# A helical minibinder at the strands and loops of FAM72A

The target, protein FAM72A: MSTSNFKNKCVTQVNCIYCDSLLCTRGMKAVLLADTEIELFSTDMPPNRTVDFVAGCYSTESCKCKLRDIACLKCGNVVGYHVVAPCKPCLLSCNNGHFWMFNSEAVSTINRLDASGLNLLLWGDLPELEGSEDESPDSLSDEEYLR

The starting design, a minibinder of 94 residues: SEEEEEAIREAEKNIRIMERAIENARKKLKKIKNKPKLYKKVKKLIEKIEKILKEAKEIVASSPPEELEDELFDAEMKFYRLNRKIMKKALAAQ

Predicted complex (target, then binder):
């Protein structure tokens, strides 16, 4: 499944609309596949220092994805959700591969600038994340040493 | 056991997040005093989630750790459903 069409999208900073705390620096504006009128900001980096899961898992009527809401750790308001287990149709569909979503109505955003400060930062300019938020040497270097 | 201690920590964390949500909701309530009908509706909803939080705290204090997730499930779902309603109403009035 290819998602390379998203390289020209701006990278956004995402803040909680209720308390203004920073939630994420790697946001991407997106629309929900099941309802393109629903706008979201997705990210590839788990925002585990700024949000946490609340309540139980659920599914929507439109798909069988296992979802769980996330709340801002500073103010306790729900700001989005995480796709805990994507259903097979959603996993196979053409999307950006992000599983962390912020509801556009619960956040405020600003487009980030690149290192020069003159141009917008684009997703194509970012290094890829290999599906892990843990960048500690233990997770990567220990495994390679043991091989 | 570590599973039991983690269940307690998760429940206590959820309680703290609920407390923060109520604190924020009360701050938003003060900002809509100029709209008396809305103020009254939002205040009643906040009182409902405060009652749910009190019940959740009693569950955490009294229930075995292995039962916490199940016993808190309905309370947590109701809490966040009502809190979304509160915040939607309060934000629309700004």
């Amino acid at each position: 499944m290819s998602t390379s069409n998203f390289k020209n999208k701006c990278v956004t900073q995402v803040n909680c609309i209720y308390c203004d705390s920073l939630l994420c620096t790697r946001g991407m504006k997106a629309v929900l596949l099941a309802d393109t009128e629903i706008e979201l900001f997705s990210t590839d980096m788990p925002p585990n220092r700024t949000v946490d899961f609340v309540a139980g898992c659920y599914s929507t009527e439109s798909c069988k994805c296992k979802l769980r809401d996330i709340a801002c750790l500073k103010c306790g308001n729900v700001v989005g959700y995480h796709v805990v287990a994507p259903c097979k149709p959603c996993l196979l569909s053409c999307n950006n591969g992000h599983f962390w979503m912020f509801n556009s109505e619960a956040v405020s955003t600003i487009n980030r600038l690149d290192a020069s400060g003159l141009n917008l930062l684009l997703w194509g300019d970012l290094p890829e994340l290999e599906g892990s938020e843990d960048e500690s040497p233990d997770s990567l270097s220990d495994e390679e040493y043991l091989r | 056991s570590e599973e039991e201690e983690e269940a307690i920590r998760e429940a206590e964390k959820n309680i703290r997040i609920m407390e923060r949500a109520i604190e924020n909701a009360r701050k938003k309530l003060k900002k809509i005093k100029n709209k008396p009908k809305l103020y009254k509706k939002v205040k009643k909803l906040i009182e409902k989630i405060e009652k749910i939080l009190k019940e959740a705290k009693e569950i955490v204090a009294s229930s075995p750790p292995e039962e916490l997730e199940d016993e808190l499930f309905d309370a947590e779902m109701k809490f966040y459903r009502l809190n979304r309603k509160i915040m939607k109403k309060a934000l629309a009035a700004q």

The site on FAM72A combined strands and loops. The strands supplied the charged side chains of Asp52 and Arg68, along with Phe53, Val54 and Ala71. The loops supplied Tyr18 and Cys19, the short stretch from Ala55 to Cys57, and a longer one from Leu73 to Val78.

The starting binder met this surface with its first and third helices. On helix 1, Lys13 formed a salt bridge with target Asp52, and Ile17 lay against target Val54, Leu73 and Gly76. Binder Arg20, Ala21 and Asn24 followed the longer loop, while binder Lys28 reached the backbone of target Tyr18. On helix 3, Phe73, Glu76 and Tyr80 covered target Val54 to Gly56 and Val78. Further along, binder Asn83 was hydrogen-bonded to target Asn77, binder Arg84 paired with target Asp69, and binder Met87 rested on target Tyr18 and Asn77.

All structures and effects on binding described here came from computation, not experiment. Each trial altered the best design so far, called the reference, and was compared with it.

## The loop around target Gly76 and Asn77

The first trial made the change A21R, and computed binding fell steeply. Binder Ala21 had sat against target Gly76, close enough for its backbone to form a hydrogen bond with that of target Cys75. With arginine there, the binder could not be placed on the target with confidence. Alanine facing glycine lets two main chains approach closely, and the likely explanation was that this arrangement left no room for a long, charged side chain.

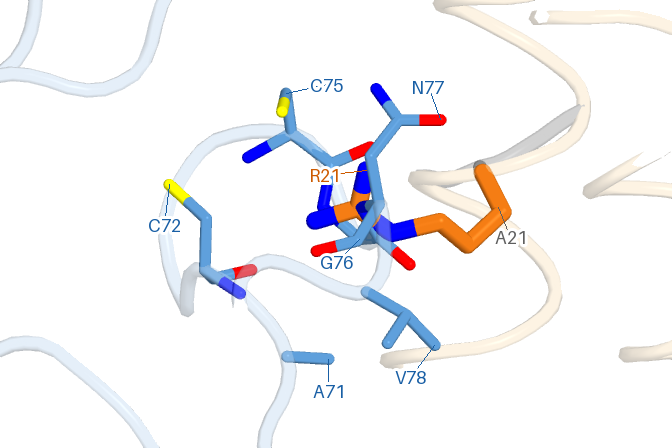
The change A21R overlaid on the reference pose near target Cys75, Gly76 and Asn77, with the old side chain in gray, the new one in orange and target residues in blue. The close-ups each come from a single predicted structure, whose polar contacts are dashed; a bond that most other predictions lack is treated as absent in the text.

In the second trial, N83E ranked far lower than the starting design. The amide of Asn83, on binder helix 3, had formed a hydrogen bond with target Asn77, whereas the glutamate variant had no reliable binding mode. An amide can both donate and accept hydrogen bonds, but a carboxylate only accepts them and is costly to remove from water. Either property, or the extra length of glutamate, could have been responsible.

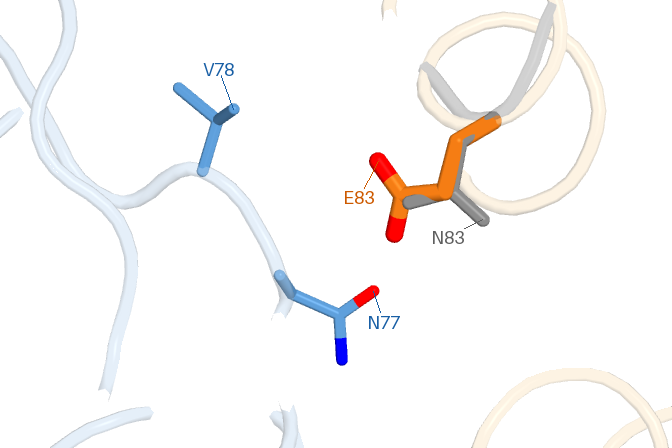
The change N83E overlaid on the reference pose beside target Asn77 and Val78.

## Helix 1 between target Phe53 and Tyr18

The third trial combined N14Q and N24F, and computed binding went up. Binder Asn14 had only grazed target Phe53. Glutamine, longer by one methylene group, formed hydrogen bonds with the backbone of target Phe53 and Ala55 and lay against Val54. Further along helix 1, Asn24 had touched target Cys75 and bonded to Asn77. Phenylalanine gave up that hydrogen bond and spread its ring across target Tyr18, Cys19 and Cys75.

Elsewhere, the backbone bond between binder Ala21 and target Cys75 disappeared, as did the bond from binder Lys28 to target Tyr18. Longer polar reach and broader nonpolar contact apparently outweighed these losses, although the share of each change could not be separated. The double variant became the reference.

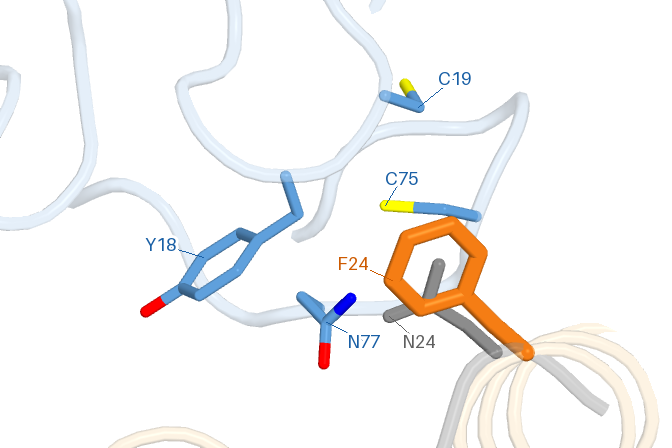
The change N24F among target Tyr18, Cys19, Cys75 and Asn77.

With F24W, the fourth trial, the design ranked lower. Tryptophan kept the contacts that binder Phe24 had made with target Cys19 and Cys75, but no longer lay against Tyr18. The larger ring thus engaged less of the site, which suggested that shape mattered more here than aromatic area. Phe24 was retained.

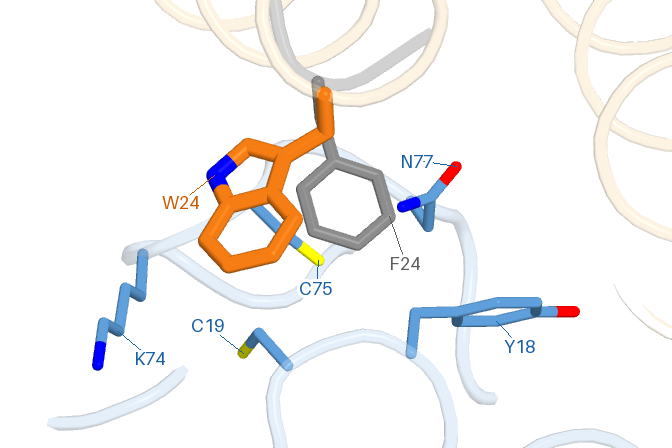
The change F24W with target Tyr18, Cys19, Lys74, Cys75 and Asn77.

## The edge at target Arg68

The fifth trial introduced E10G, and computed binding dropped sharply. In the reference, Glu10 of helix 1 formed a salt bridge with target Arg68. No dependable complex was predicted for the glycine variant. Glycine removed the negative charge, and it also tends to destabilize helices by giving the backbone more freedom, so the loss may have reflected the missing ion pair, a less stable helix, or both.

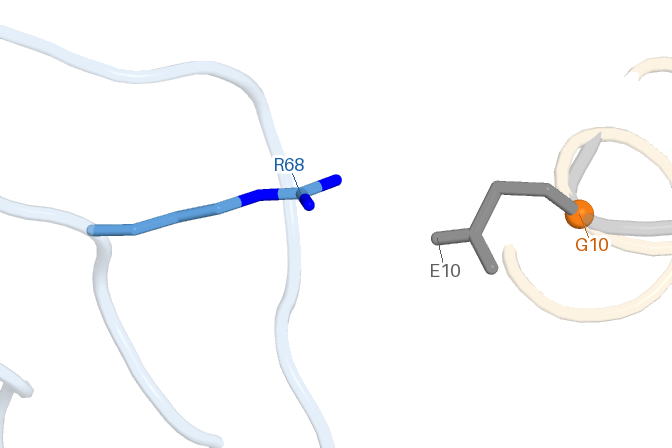
The change E10G overlaid on the reference pose opposite target Arg68.

## Helix 2, behind the contact surface

The change I52V, in the sixth trial, ranked higher. Binder position 52 lay in helix 2, and neither isoleucine nor valine made persistent contact with the target. A slightly smaller side chain may have adjusted how the helices packed together, but the contacts did not explain the gain. Val52 was carried forward with Gln14 and Phe24.

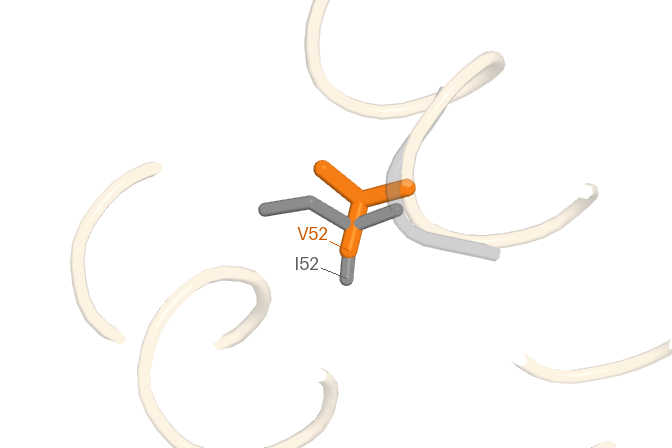
The change I52V in the binder, with no target residue near enough to be drawn.

## Helix 3 along target Ala55, Gly56 and Asn77

In the seventh trial, E76A raised computed binding. Binder Glu76 had leaned on target Ala55 without a salt bridge or hydrogen bond to the target. Alanine preserved that contact, and binder Phe73, about one helical turn away, now reached target Ala55 as well as Gly56. A plausible reading was that these small target residues suited a short nonpolar neighbor better than an unpaired carboxylate. Ala76 joined the reference.

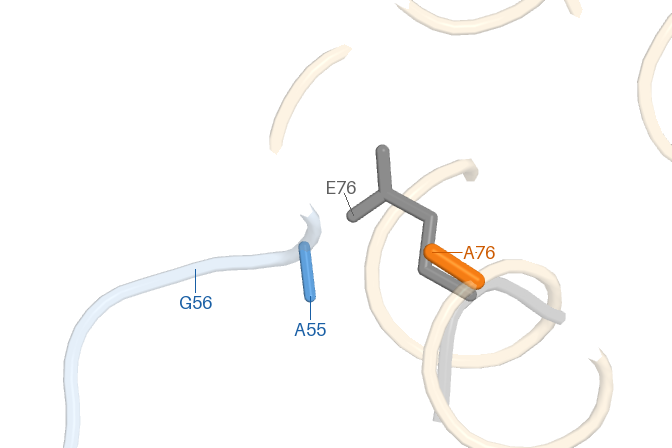
The change E76A next to target Ala55 and Gly56.

The eighth trial paired F73T with N83H and ranked lower. Threonine at binder position 73 still touched target Gly56 but lost Ala55. Histidine at binder position 83 lay against target Asn77 without the hydrogen bond that asparagine had made, and binder Met87 lost its own contact with Asn77. The interface had thinned at separate points along helix 3, so the decline could not be assigned to either change alone.

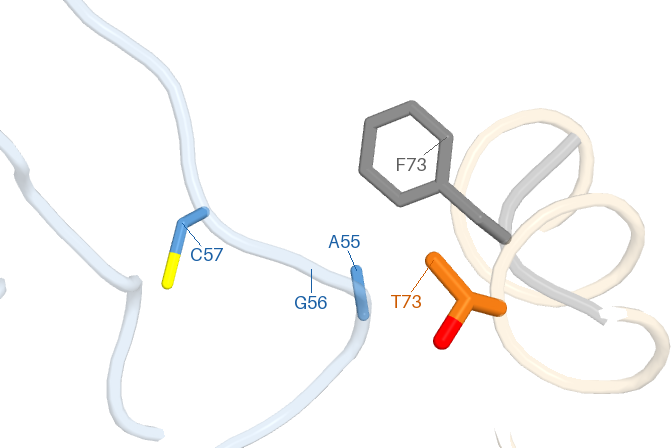
The change F73T facing target Ala55, Gly56 and Cys57.

Together, F73M and L91Q left computed binding about the same in the ninth trial. Binder Met73, like threonine before it, touched target Gly56 but not Ala55. Near the end of helix 3, Leu91 had rested on target Tyr18, and glutamine exchanged that contact for a hydrogen bond to the backbone of target Ile17. Both changes may have been neutral, or a gain may have offset a loss. Neither was kept.

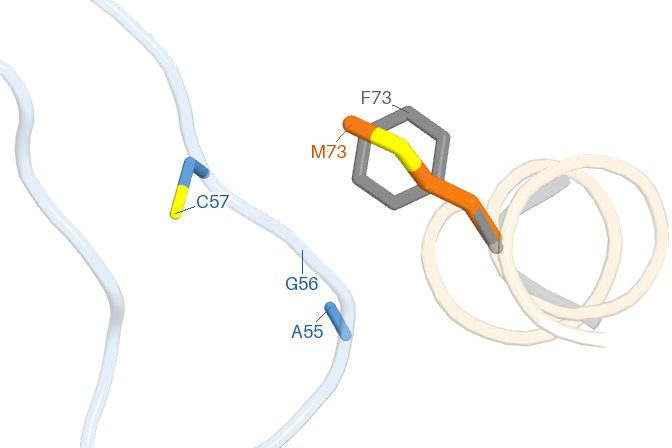
The change F73M beside target Ala55, Gly56 and Cys57.

## The flanks of the contact surface

The tenth trial, E10A with F24K, ranked far lower. The reference used binder Glu10 to pair with target Arg68 and binder Phe24 to cover target Tyr18, Cys19 and Cys75. With both replaced, the position of the binder became uncertain. Alanine favors helices but cannot form a salt bridge, and lysine brought a charge to a patch that had held a nonpolar ring. Either might have been enough to unsettle the complex.

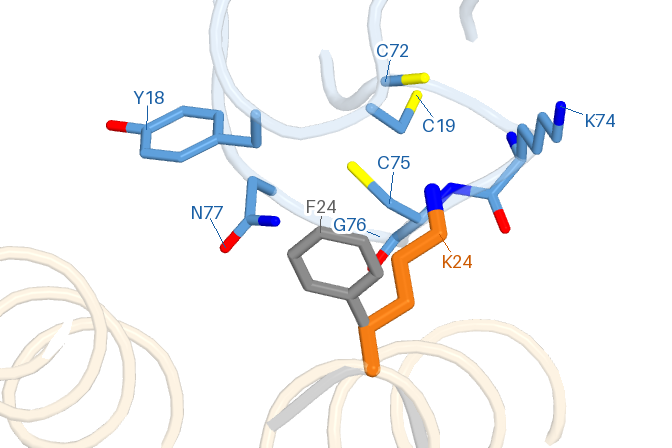
The change F24K overlaid on the reference pose near target Tyr18, Cys19 and Cys75.

When R20A and F73I were combined in the eleventh trial, computed binding went down. Binder Arg20 had formed a hydrogen bond with the backbone of target Leu73, whereas alanine merely brushed target Lys74, Cys75 and Gly76. On helix 3, isoleucine kept only a glancing contact with target Gly56, where phenylalanine had covered both Ala55 and Gly56. Each change gave up an interaction, and their separate costs remained unknown.

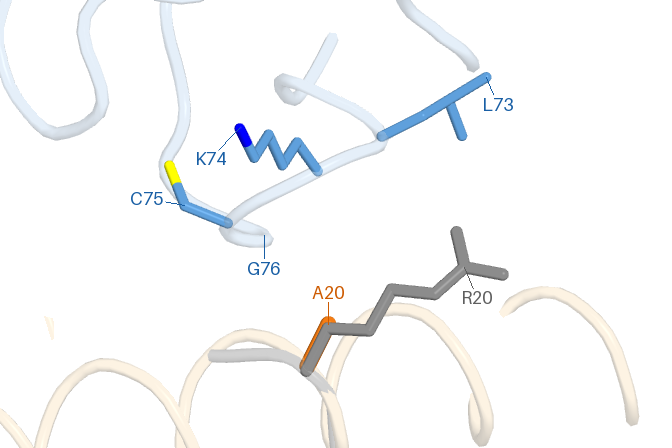
The change R20A along the target loop from Leu73 to Gly76.

## The strand at target Asp52 and Val54

The twelfth trial made the change I17S, which ranked far below the reference. Binder Ile17 had been seated against target Val54 and Leu73, and the serine variant yielded no trustworthy placement. Serine is small and polar, a poor substitute for a branched hydrocarbon among aliphatic side chains. The result suggested that Ile17 served as a hydrophobic anchor for helix 1.

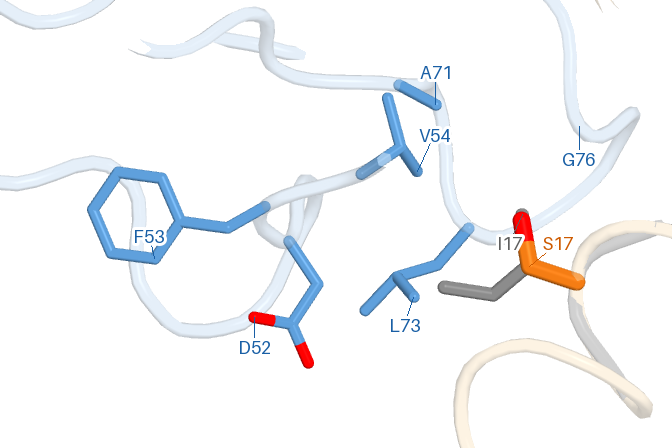
The change I17S overlaid on the reference pose near target Val54, Leu73 and Gly76.

For K13Y, in the thirteenth trial, computed binding went down by a wide margin. Binder Lys13 had both lain against target Asp52 and formed a salt bridge with it. Tyrosine maintained the contact and supplied a hydrogen bond, but it carried no positive charge. A neutral donor was apparently no replacement for the ion pair.

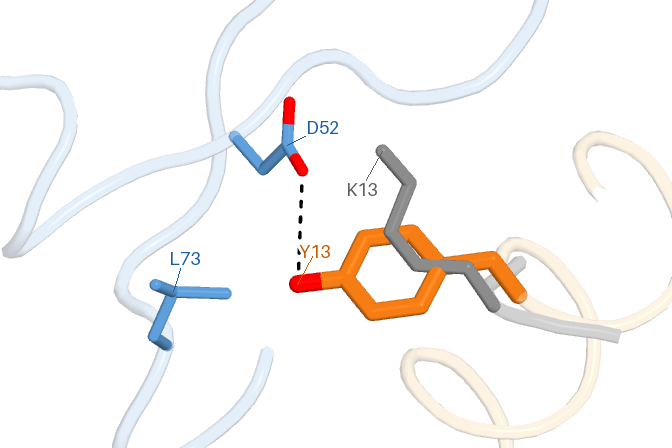
The change K13Y with target Asp52 and Leu73.

The fourteenth trial tested K13H, and it too ranked far lower. Histidine touched target Asp52 and formed a hydrogen bond with it, again without a salt bridge. The neighboring binder Gln14 also lost its bonds to the backbone of target Phe53 and Ala55, together with its contact with Val54. Because histidine is mostly uncharged near neutral pH, both replacements pointed to the value of a positive charge on a flexible side chain, although ring bulk may also have contributed.

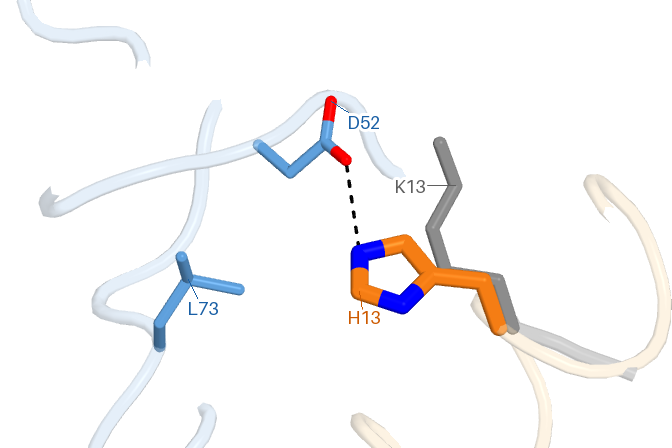
The change K13H beside target Asp52 and Leu73.

## The loop from target Ala55 to Cys57

In the fifteenth trial, F73L ranked about level with the reference. Leucine kept the contact with target Ala55 and lost the one with Gly56. As the only change made alone at binder position 73, it indicated that an aromatic ring was not essential there. The reference kept Phe73.

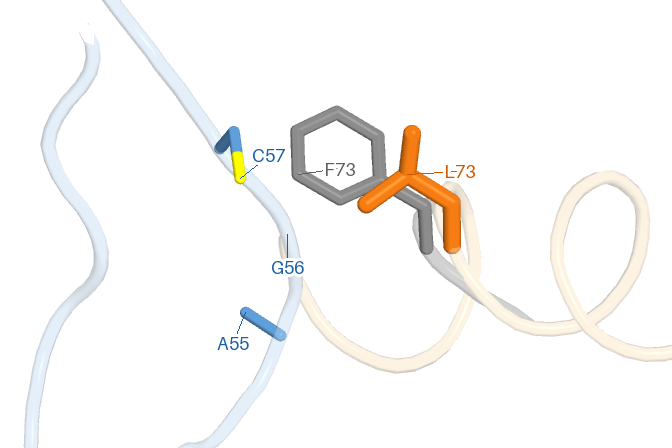
The change F73L against target Ala55, Gly56 and Cys57.

## The interface as a whole

The best design overall emerged from the seventh trial. It carried N14Q, N24F, I52V and E76A, ranked far higher than the starting design, and had a confidently predicted interface.

Its sequence: SEEEEEAIREAEKQIRIMERAIEFARKKLKKIKNKPKLYKKVKKLIEKIEKVLKEAKEIVASSPPEELEDELFDAAMKFYRLNRKIMKKALAAQ

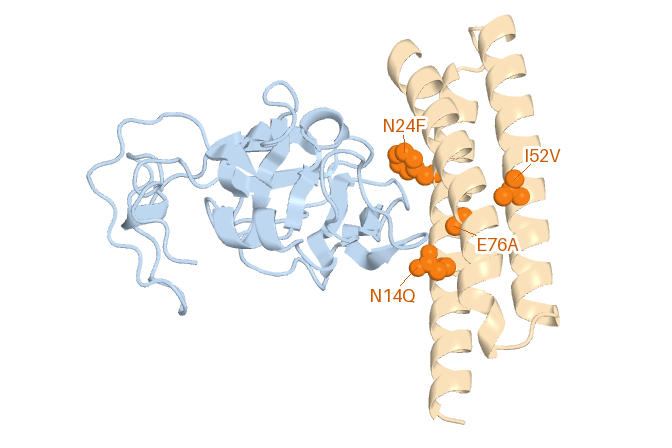
The whole final complex, with the target in pale blue, the binder in pale orange and the side chains that differ from the start as orange spheres.

The predictions favored a binder whose first helix matched the target in both charge and size. Glu10 faced target Arg68, Lys13 paired with target Asp52, hydrophobic Ile17 met target Val54 and Leu73, and small Ala21 fitted against target Gly76. Single changes at each of these positions were very costly. Gln14, which reached the target backbone, and Phe24, which covered target Tyr18, Cys19 and Cys75, were favored as a pair. Binder Arg20 added a hydrogen bond to the target backbone, though its value was never isolated.

On helix 3, the predictions favored the neutral amide of Asn83 opposite target Asn77 and a small nonpolar residue at position 76 opposite target Ala55. Binder position 73 accepted leucine about as well as phenylalanine. Binder Tyr80 and Met87 contributed packing but were never varied, and valine was preferred to isoleucine at position 52 of helix 2 for reasons the contacts did not reveal. The binder features to avoid, according to the predictions, were glycine at position 10, a neutral ring at 13, a small polar residue at 17, a long charged side chain at 21, tryptophan in place of phenylalanine at 24, and glutamate at 76 or 83.